# Nanobody replacements against a bacterial Tim44-like protein

The target is a bacterial Tim44-like domain-containing protein: MRRDLDAYRHLLGDQLAREYEQHFAEMRQKGQINKLESIAVRAIEIIAAGSDGREDFVTLLLTANLLDYTVDDKSGELISGSMTTPVKFAEEWTWARSVGTQNWRLEGIKEA

The starting nanobody, numbered sequentially along its chain: EVQLVESGGGLVQAGGSLRLSCVASGIIVSNAILAWYRQPPGNERDWVATIINDLPIYADSVKGRFTVSRDNAKNTLYLQMNSLEPEDTATYYCWDIVLQIWGQGTLVTVSS

Predicted starting complex, target first:
Amino acid sequence: MRRDLDAYRHLLGDQLAREYEQHFAEMRQKGQINKLESIAVRAIEIIAAGSDGREDFVTLLLTANLLDYTVDDKSGELISGSMTTPVKFAEEWTWARSVGTQNWRLEGIKEA
Amino acid sequence: EVQLVESGGGLVQAGGSLRLSCVASGIIVSNAILAWYRQPPGNERDWVATIINDLPIYADSVKGRFTVSRDNAKNTLYLQMNSLEPEDTATYYCWDIVLQIWGQGTLVTVSS
């Protein structure tokens, strides 16, 4: 199952969405597309932070209400979820930078 | 040595606007992960918005009314608040997620 990155483009902007796509280049397509729509972000919370002397990192928990549904890649038919009833959504985003630098890079996304 | 100083709060009528400032020293705002929080009277501190690189993310309750921006030359984070409602009454705080450093806050009172 491949997640449609349009939701992340809306949330992250075009440049960060491209970085995100690099992170998920290894995702396998299985003839279905997972869609996230009508995203209402509720909170962003720190759940981890630290440094190993080479990199600084921060893991954020993003919680939202959104529409989460899966469609058939070719037909567009609804396979699962609801196009009309929002659900609770949570992901952990890990941002990192080299120690002594200022630019944060998205290193990982983990579904919570 | 690291400080965040909020200013720009005050009394405003419903429907009005205010711009809050968070002047930073000891850190560089341009690539920090910074957030605005608010604490309504007698309530817990609520997340308002976070900026990562150039990407602002807003709580649903303020989306479309509030805008986060930065002035890198002044090392300052801003919160532009429009269409203010009495429910926006709170002390507003600037916060650096990585350093876990809070400012002292600036009070916003929205009267009906």

Nothing here is measured in a lab: the structures are computed, and each effect is judged from those predictions.

## Ile28Met/Ser30Arg/Thr50Pro

In the nanobody's CDR1, Ile28 rests against target Gln102 and Ser30 grazes it, while Thr50 in CDR2 meets target Ile44. What happens when all three change?

The trio is predicted to diminish binding, and its placement on the target is uncertain. Proline may disturb the backbone, but no single replacement can be blamed.

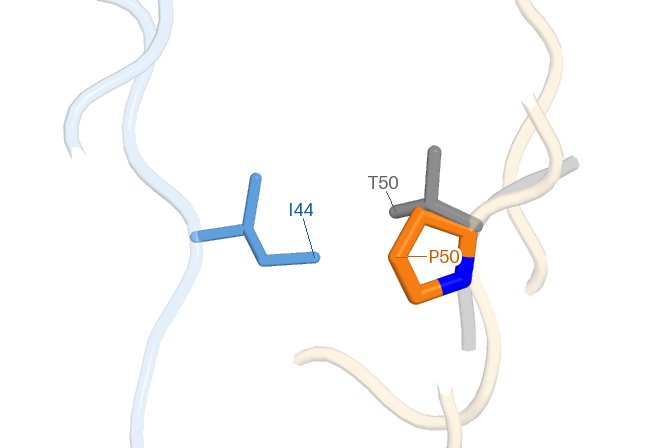
Thr50Pro beside target Ile44, with the old side chain gray, the new one orange and target residues blue. Throughout, dashed lines are the polar contacts of just the one model drawn; the description keeps to bonds found in a majority of the models.

## Asn53Ser

Asn53 in CDR2 hydrogen-bonds to the backbone of target Trp104. How does a smaller polar residue fare?

Serine comes out behind in the prediction, with no dependable binding geometry. Its hydroxyl may not reach as far as the amide does.

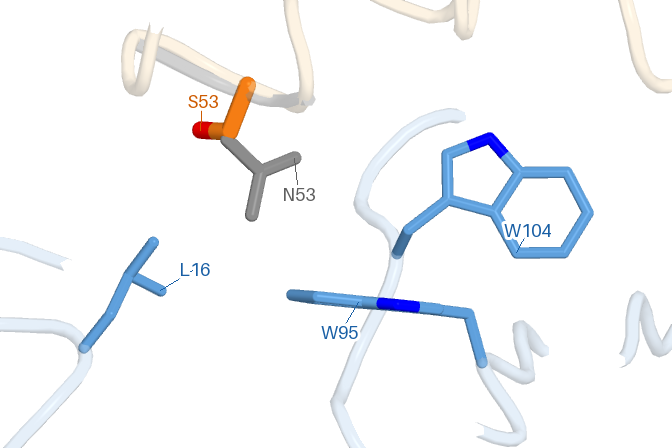
Asn53Ser laid onto the parent's pose, near target Leu16, Trp95 and Trp104.

## Ile28Tyr/Asn53Ser/Ile57Met

What if that serine is combined with replacements of Ile28, next to target Gln102, and CDR2's Ile57, which touches target Val41 and Ile44?

Predicted binding falls, and the complex is poorly defined. Serine is unfavorable alone, so this step says little about its companions.

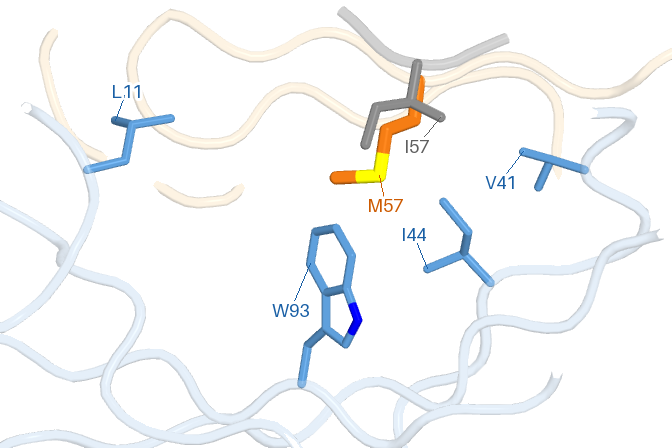
Ile57Met near target Leu11, Val41, Ile44 and Trp93.

## Ala32Gly

Ala32 in CDR1 only brushes target Trp104. What does removing its methyl group do?

It is predicted to boost binding greatly, and this variant becomes the parent sequence. Gly32 makes just faint contact with target Arg97 and Trp104, which hardly explains the gain. Glycine allows backbone angles that alanine disfavors, so the loop may settle more easily.

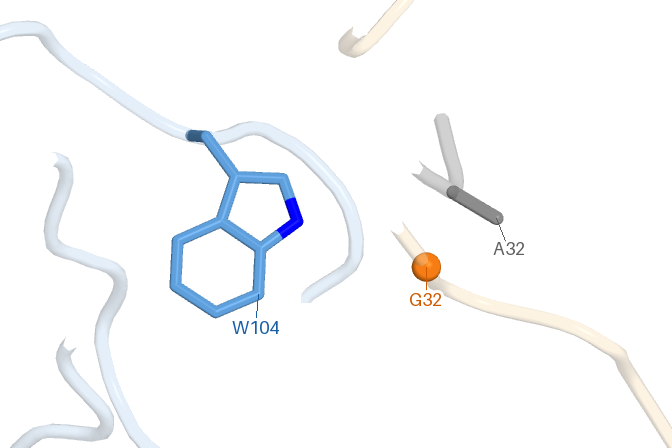
Ala32Gly beside target Trp104.

## Thr50Asn/Leu55Ile/Ile57Leu

In the new parent sequence, Thr50 skims target Ile44, Leu55 touches target Leu12, and Ile57 lies against target Ile44 and Trp93. How does the interface respond to three modest CDR2 replacements?

The variant comes out far behind in the prediction and cannot be placed reliably. Leucine and isoleucine branch differently, and shape may matter on this nonpolar surface, though the three effects cannot be separated.

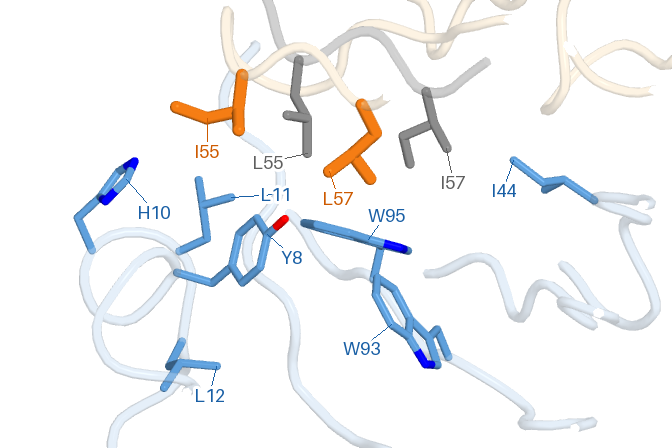
Ile57Leu and Leu55Ile near target Leu11, Leu12, Ile44, Trp93 and Trp95.

## Ile57Arg

What does arginine do where Ile57 meets target Ile44 and Trp93?

It is predicted to diminish binding sharply, leaving the arrangement unresolved. Burying a charge among hydrophobic residues is probably costly. Methionine and leucine also appear in losing variants, albeit with other replacements, so isoleucine's shape may count too.

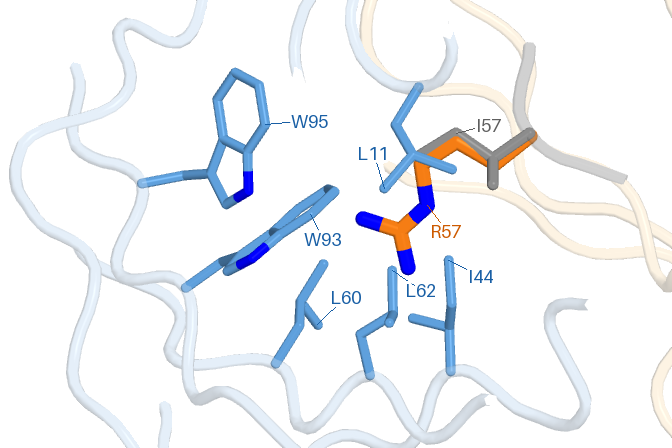
Ile57Arg laid onto the parent's pose, near target Leu11, Ile44, Leu60, Trp93 and Trp95.

## Asn53Val

Besides its hydrogen bond, Asn53 now nestles against target Asn103 and Trp104. How does a branched, nonpolar side chain compare?

Valine falls far behind in the prediction, without a trustworthy docking position. It has no side-chain group that could bond to the target's backbone.

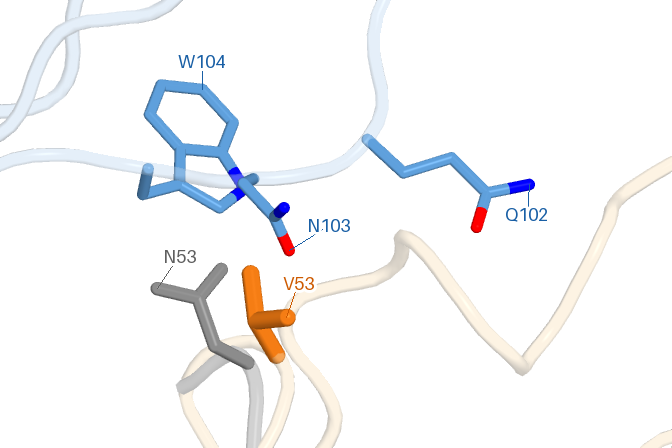
Asn53Val laid onto the parent's pose, near target Gln102, Asn103 and Trp104.

## Ile33Val

Ile33 in CDR1 leans on target Trp104. What follows from trimming it by one carbon?

Predicted binding drops steeply, and the nanobody's position becomes uncertain. That carbon may be needed to fill the space beside the tryptophan ring.

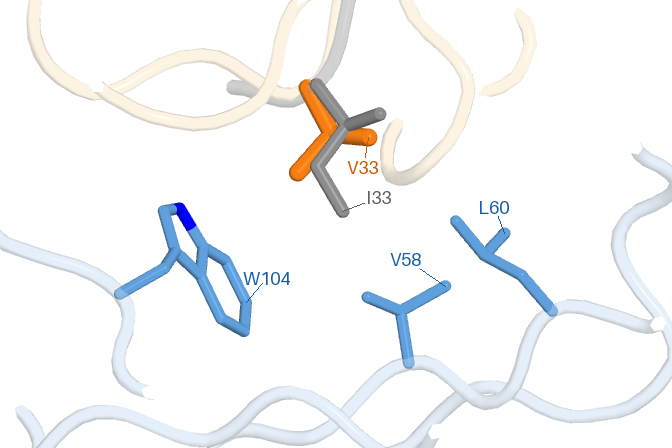
Ile33Val near target Val58, Leu60 and Trp104.

## Asn53Ala

What if Asn53, lying against target Asn103 and bonded to Trp104, is cut back to a methyl group?

Alanine is predicted to diminish binding greatly and yields no reliable complex. Since it is unlikely to clash, the loss probably reflects the missing amide.

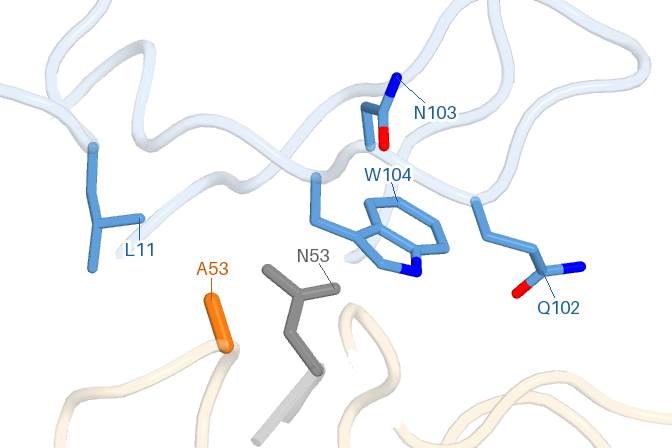
Asn53Ala near target Leu11, Gln102, Asn103 and Trp104.

## Asn31Arg/Thr50Asp/Leu55Ser

Asn31 in CDR1 touches target Gln102 and bonds through its backbone to target Trp104. Thr50 grazes target Ile44, and Leu55 meets target Leu12. What do two charges and a hydroxyl do here?

This step comes out far behind in the prediction, with the placement in doubt. Aspartate and serine may suit their nonpolar neighbors poorly, and arginine may crowd the target's loop, but none is tested alone.

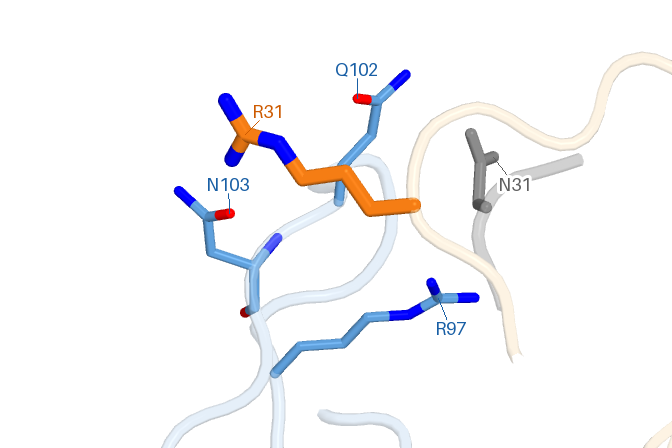
Asn31Arg laid onto the parent's pose, near target Arg97, Gln102 and Asn103.

## Asn53Asp

Aspartate has nearly the shape of Asn53. How does it fare against the backbone of target Trp104?

Expected binding is much weaker, and no clear docking emerges. Aspartate adds a charge and cannot ordinarily donate a side-chain hydrogen bond, suggesting that the site wants a neutral donor of asparagine's length.

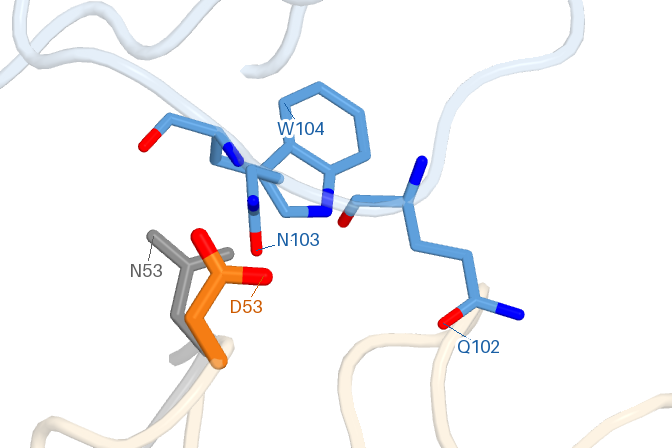
Asn53Asp laid onto the parent's pose, near target Gln102, Asn103 and Trp104.

## Ile97Trp

The nanobody's Ile97, in CDR3, sits against target Ile46 and Val58. What does a large aromatic ring do there?

Tryptophan is predicted to diminish binding severely, with no convincing fit. The ring may be too bulky for a position so close to the target's strands.

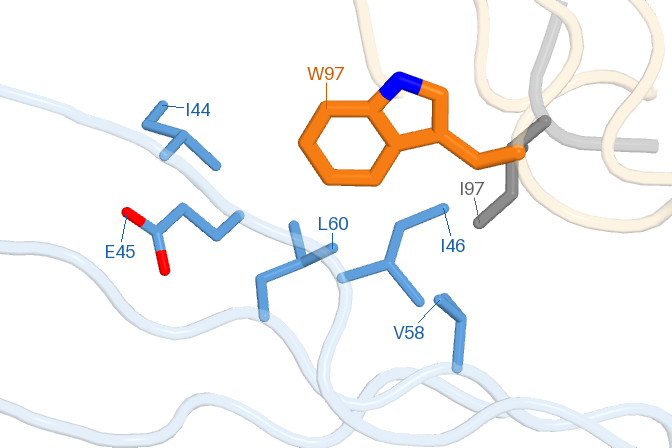
Ile97Trp near target Ile44, Ile46, Val58 and Leu60.

## Thr50Ile

Thr50 has only glancing contact with target Ile44. What happens when it becomes larger and fully hydrophobic?

The variant comes out behind in the prediction. Ile50 merely skims target Ile44 and Leu60. Elsewhere, Asn31 and Asp54 gain hydrogen bonds to target Asn103 and His10, and Asn53 reaches target Leu11. However, Trp47, Leu55 and Ile57 lose touch with target Arg42, Leu12 and Trp93, respectively. The replacement seems to shift the interface while adding little itself.

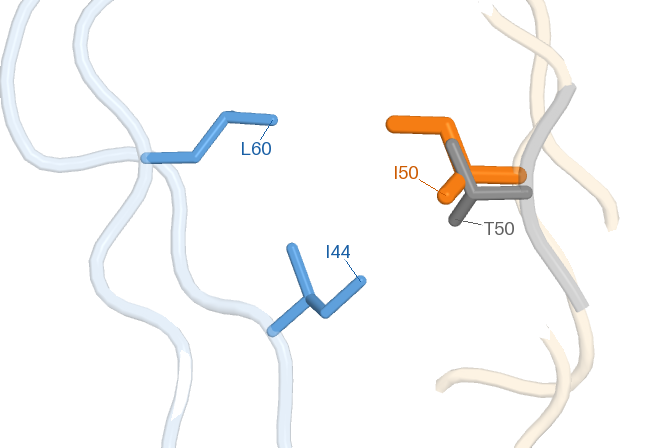
Thr50Ile beside target Ile44 and Leu60.

## Tyr58Arg

Tyr58 in CDR2 just grazes target Val41. Does a positive charge here make a difference?

Predicted binding is about unchanged, and the parent sequence stays. Arg58 is equally peripheral, which probably explains the tolerance. Asp54 gains a hydrogen bond to target His10, while Leu55 and Ile57 part from target Leu12 and Trp93. The previous step loses those contacts too, so they alone are unlikely to explain its decline.

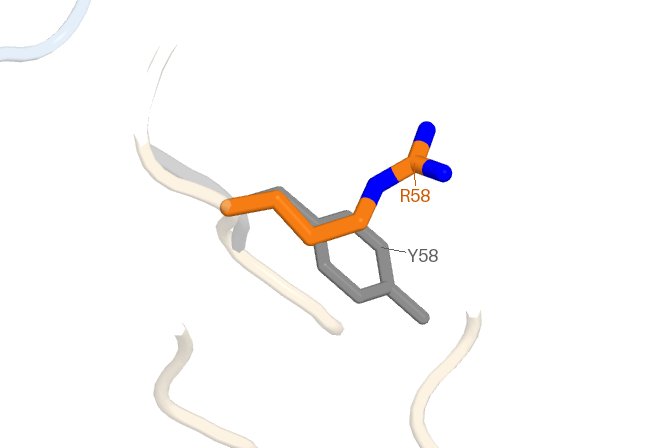
Tyr58Arg, with no target residue close enough to be drawn.

## Asn53Leu

Leucine is close in size to Asn53. What does it do in that residue's place beside target Asn103 and Trp104?

It lands far behind in the prediction, and its placement is unreliable. With serine, valine, alanine and aspartate also losing, the likely requirement is the amide itself, with both its reach and its hydrogen bonding.

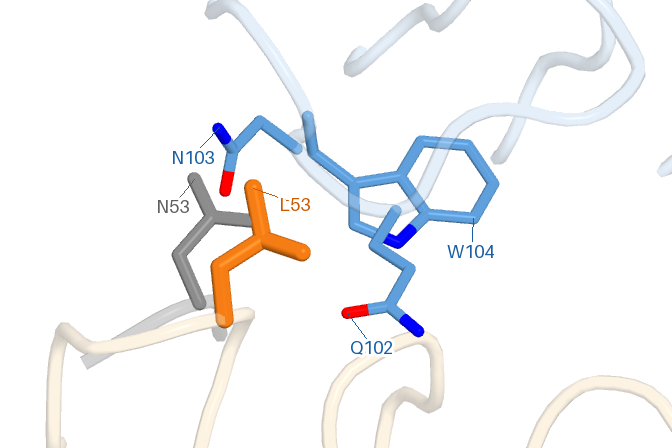
Asn53Leu laid onto the parent's pose, near target Gln102, Asn103 and Trp104.

## Val29Asp/Ile97Ala/Val98Leu

Val29 in CDR1 has no lasting target contact. In CDR3, Ile97 meets target Ile46 and Val58, and Val98 brushes target Arg97. What comes of changing them together?

The combination is predicted to boost binding and becomes the parent sequence. Asp29 forms a salt bridge with target Arg97, Ala97 keeps both of isoleucine's partners, and Leu98 settles against target Gly50, Asp56 and Val58. In addition, Asn31 bonds to the backbone of target Gln102, Ile33 reaches target Trp95, and Gln100 meets target Ala49.

The charge pair may steady CDR1, while the smaller alanine may let CDR3 approach and leucine cover more surface. No replacement can take the credit alone.

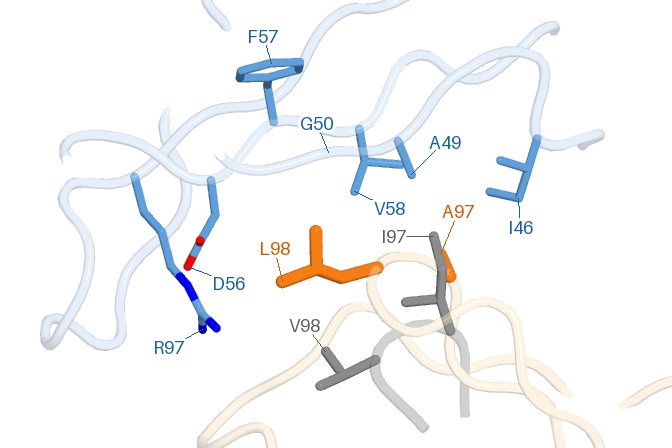
Val98Leu and Ile97Ala near target Ile46, Gly50, Asp56, Val58 and Arg97.

## Gln100Lys

Gln100 in CDR3 now rests on target Ala49. How does lysine compare?

It is predicted to diminish binding greatly. Lys100 keeps that contact and adds a hydrogen bond to the same residue's backbone. But Leu98 loses target Gly50 and Val58, and Ser30 loses its backbone bond to target Arg97. The new bond apparently comes at the expense of the fit in two loops.

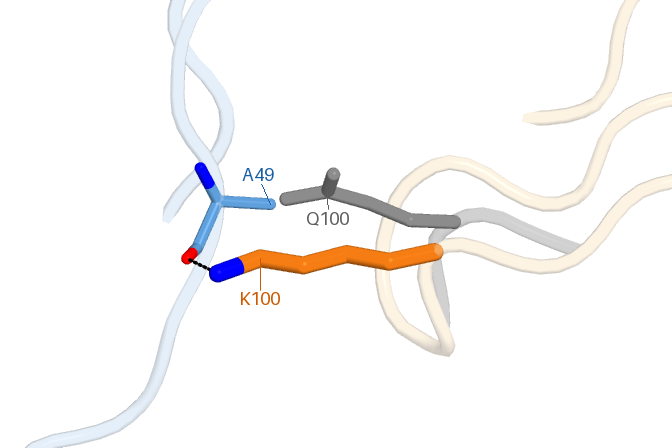
Gln100Lys beside target Ala49.

## Pro56Ile

Pro56 in CDR2 makes no persistent contact with the target. Does replacing it matter?

Isoleucine comes out ahead in the prediction and is kept. It has no stable target contact either, though the distant Gln100 now touches target Ile46. Removing proline's backbone constraint may let the nanobody seat differently, but the contacts do not establish a cause.

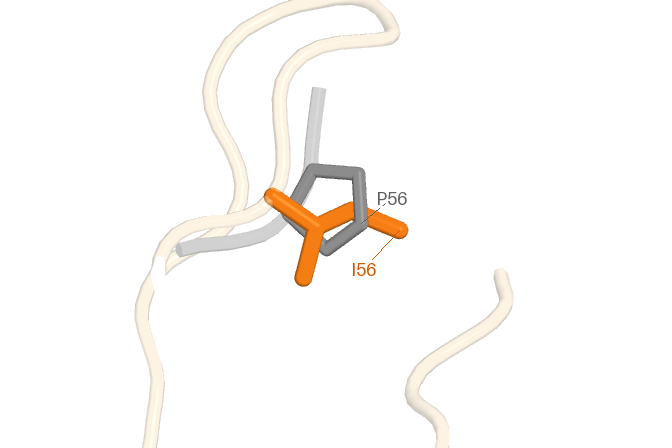
Pro56Ile, with no target residue close enough to be drawn.

## What does this target want from a binder?

The best design carries Val29Asp/Ala32Gly/Pro56Ile/Ile97Ala/Val98Leu. It comes out far ahead of the start in the prediction, although its modelled interface is only moderately certain.

Its sequence is: EVQLVESGGGLVQAGGSLRLSCVASGIIDSNGILAWYRQPPGNERDWVATIINDLIIYADSVKGRFTVSRDNAKNTLYLQMNSLEPEDTATYYCWDALLQIWGQGTLVTVSS

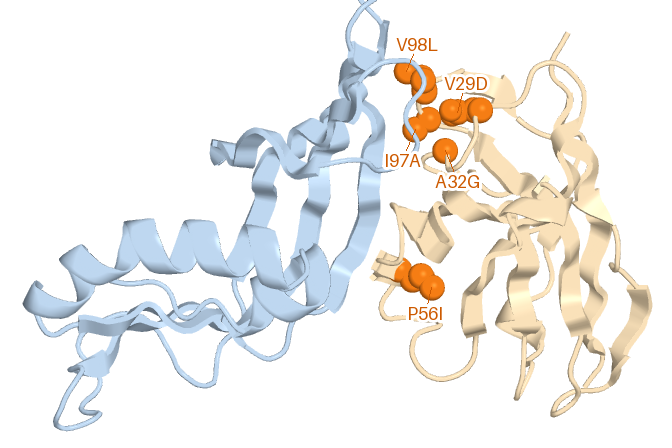
The whole final complex, with the target pale blue, the nanobody pale orange and side chains that differ from the start as orange spheres.

The predictions favor closely fitted hydrophobic side chains over the target's strands. The nanobody's Ile33 meets target Val58, Trp95 and Trp104, and its Ile57 meets target Val41, Ile44 and Trp93. Ile52 and Leu55 also touch target Trp95. In CDR3, a small Ala97 and a longer Leu98 cover target Val58, while the nanobody's own Trp95 and neutral Gln100 meet target Ile46.

Framework residues, never varied here, hold the stretch from target Ala40 to Ile44: Trp47 lies along it, and Tyr37 and Asp60 bond to its backbone.

Around the target's Gln102 to Trp104 loop, the predictions favor precise polar contacts, above all the Asn53 amide, alongside bonds from Ser30 and Asn31. An acidic residue at nanobody position 29 complements target Arg97, though it is tested only in combination. Glycine at 32 and isoleucine at 56 are also favored, probably for their effect on loop shape.

The predictions argue against replacing Asn53, shortening Ile33, or putting isoleucine at 50, arginine at 57, tryptophan at 97 or lysine at 100.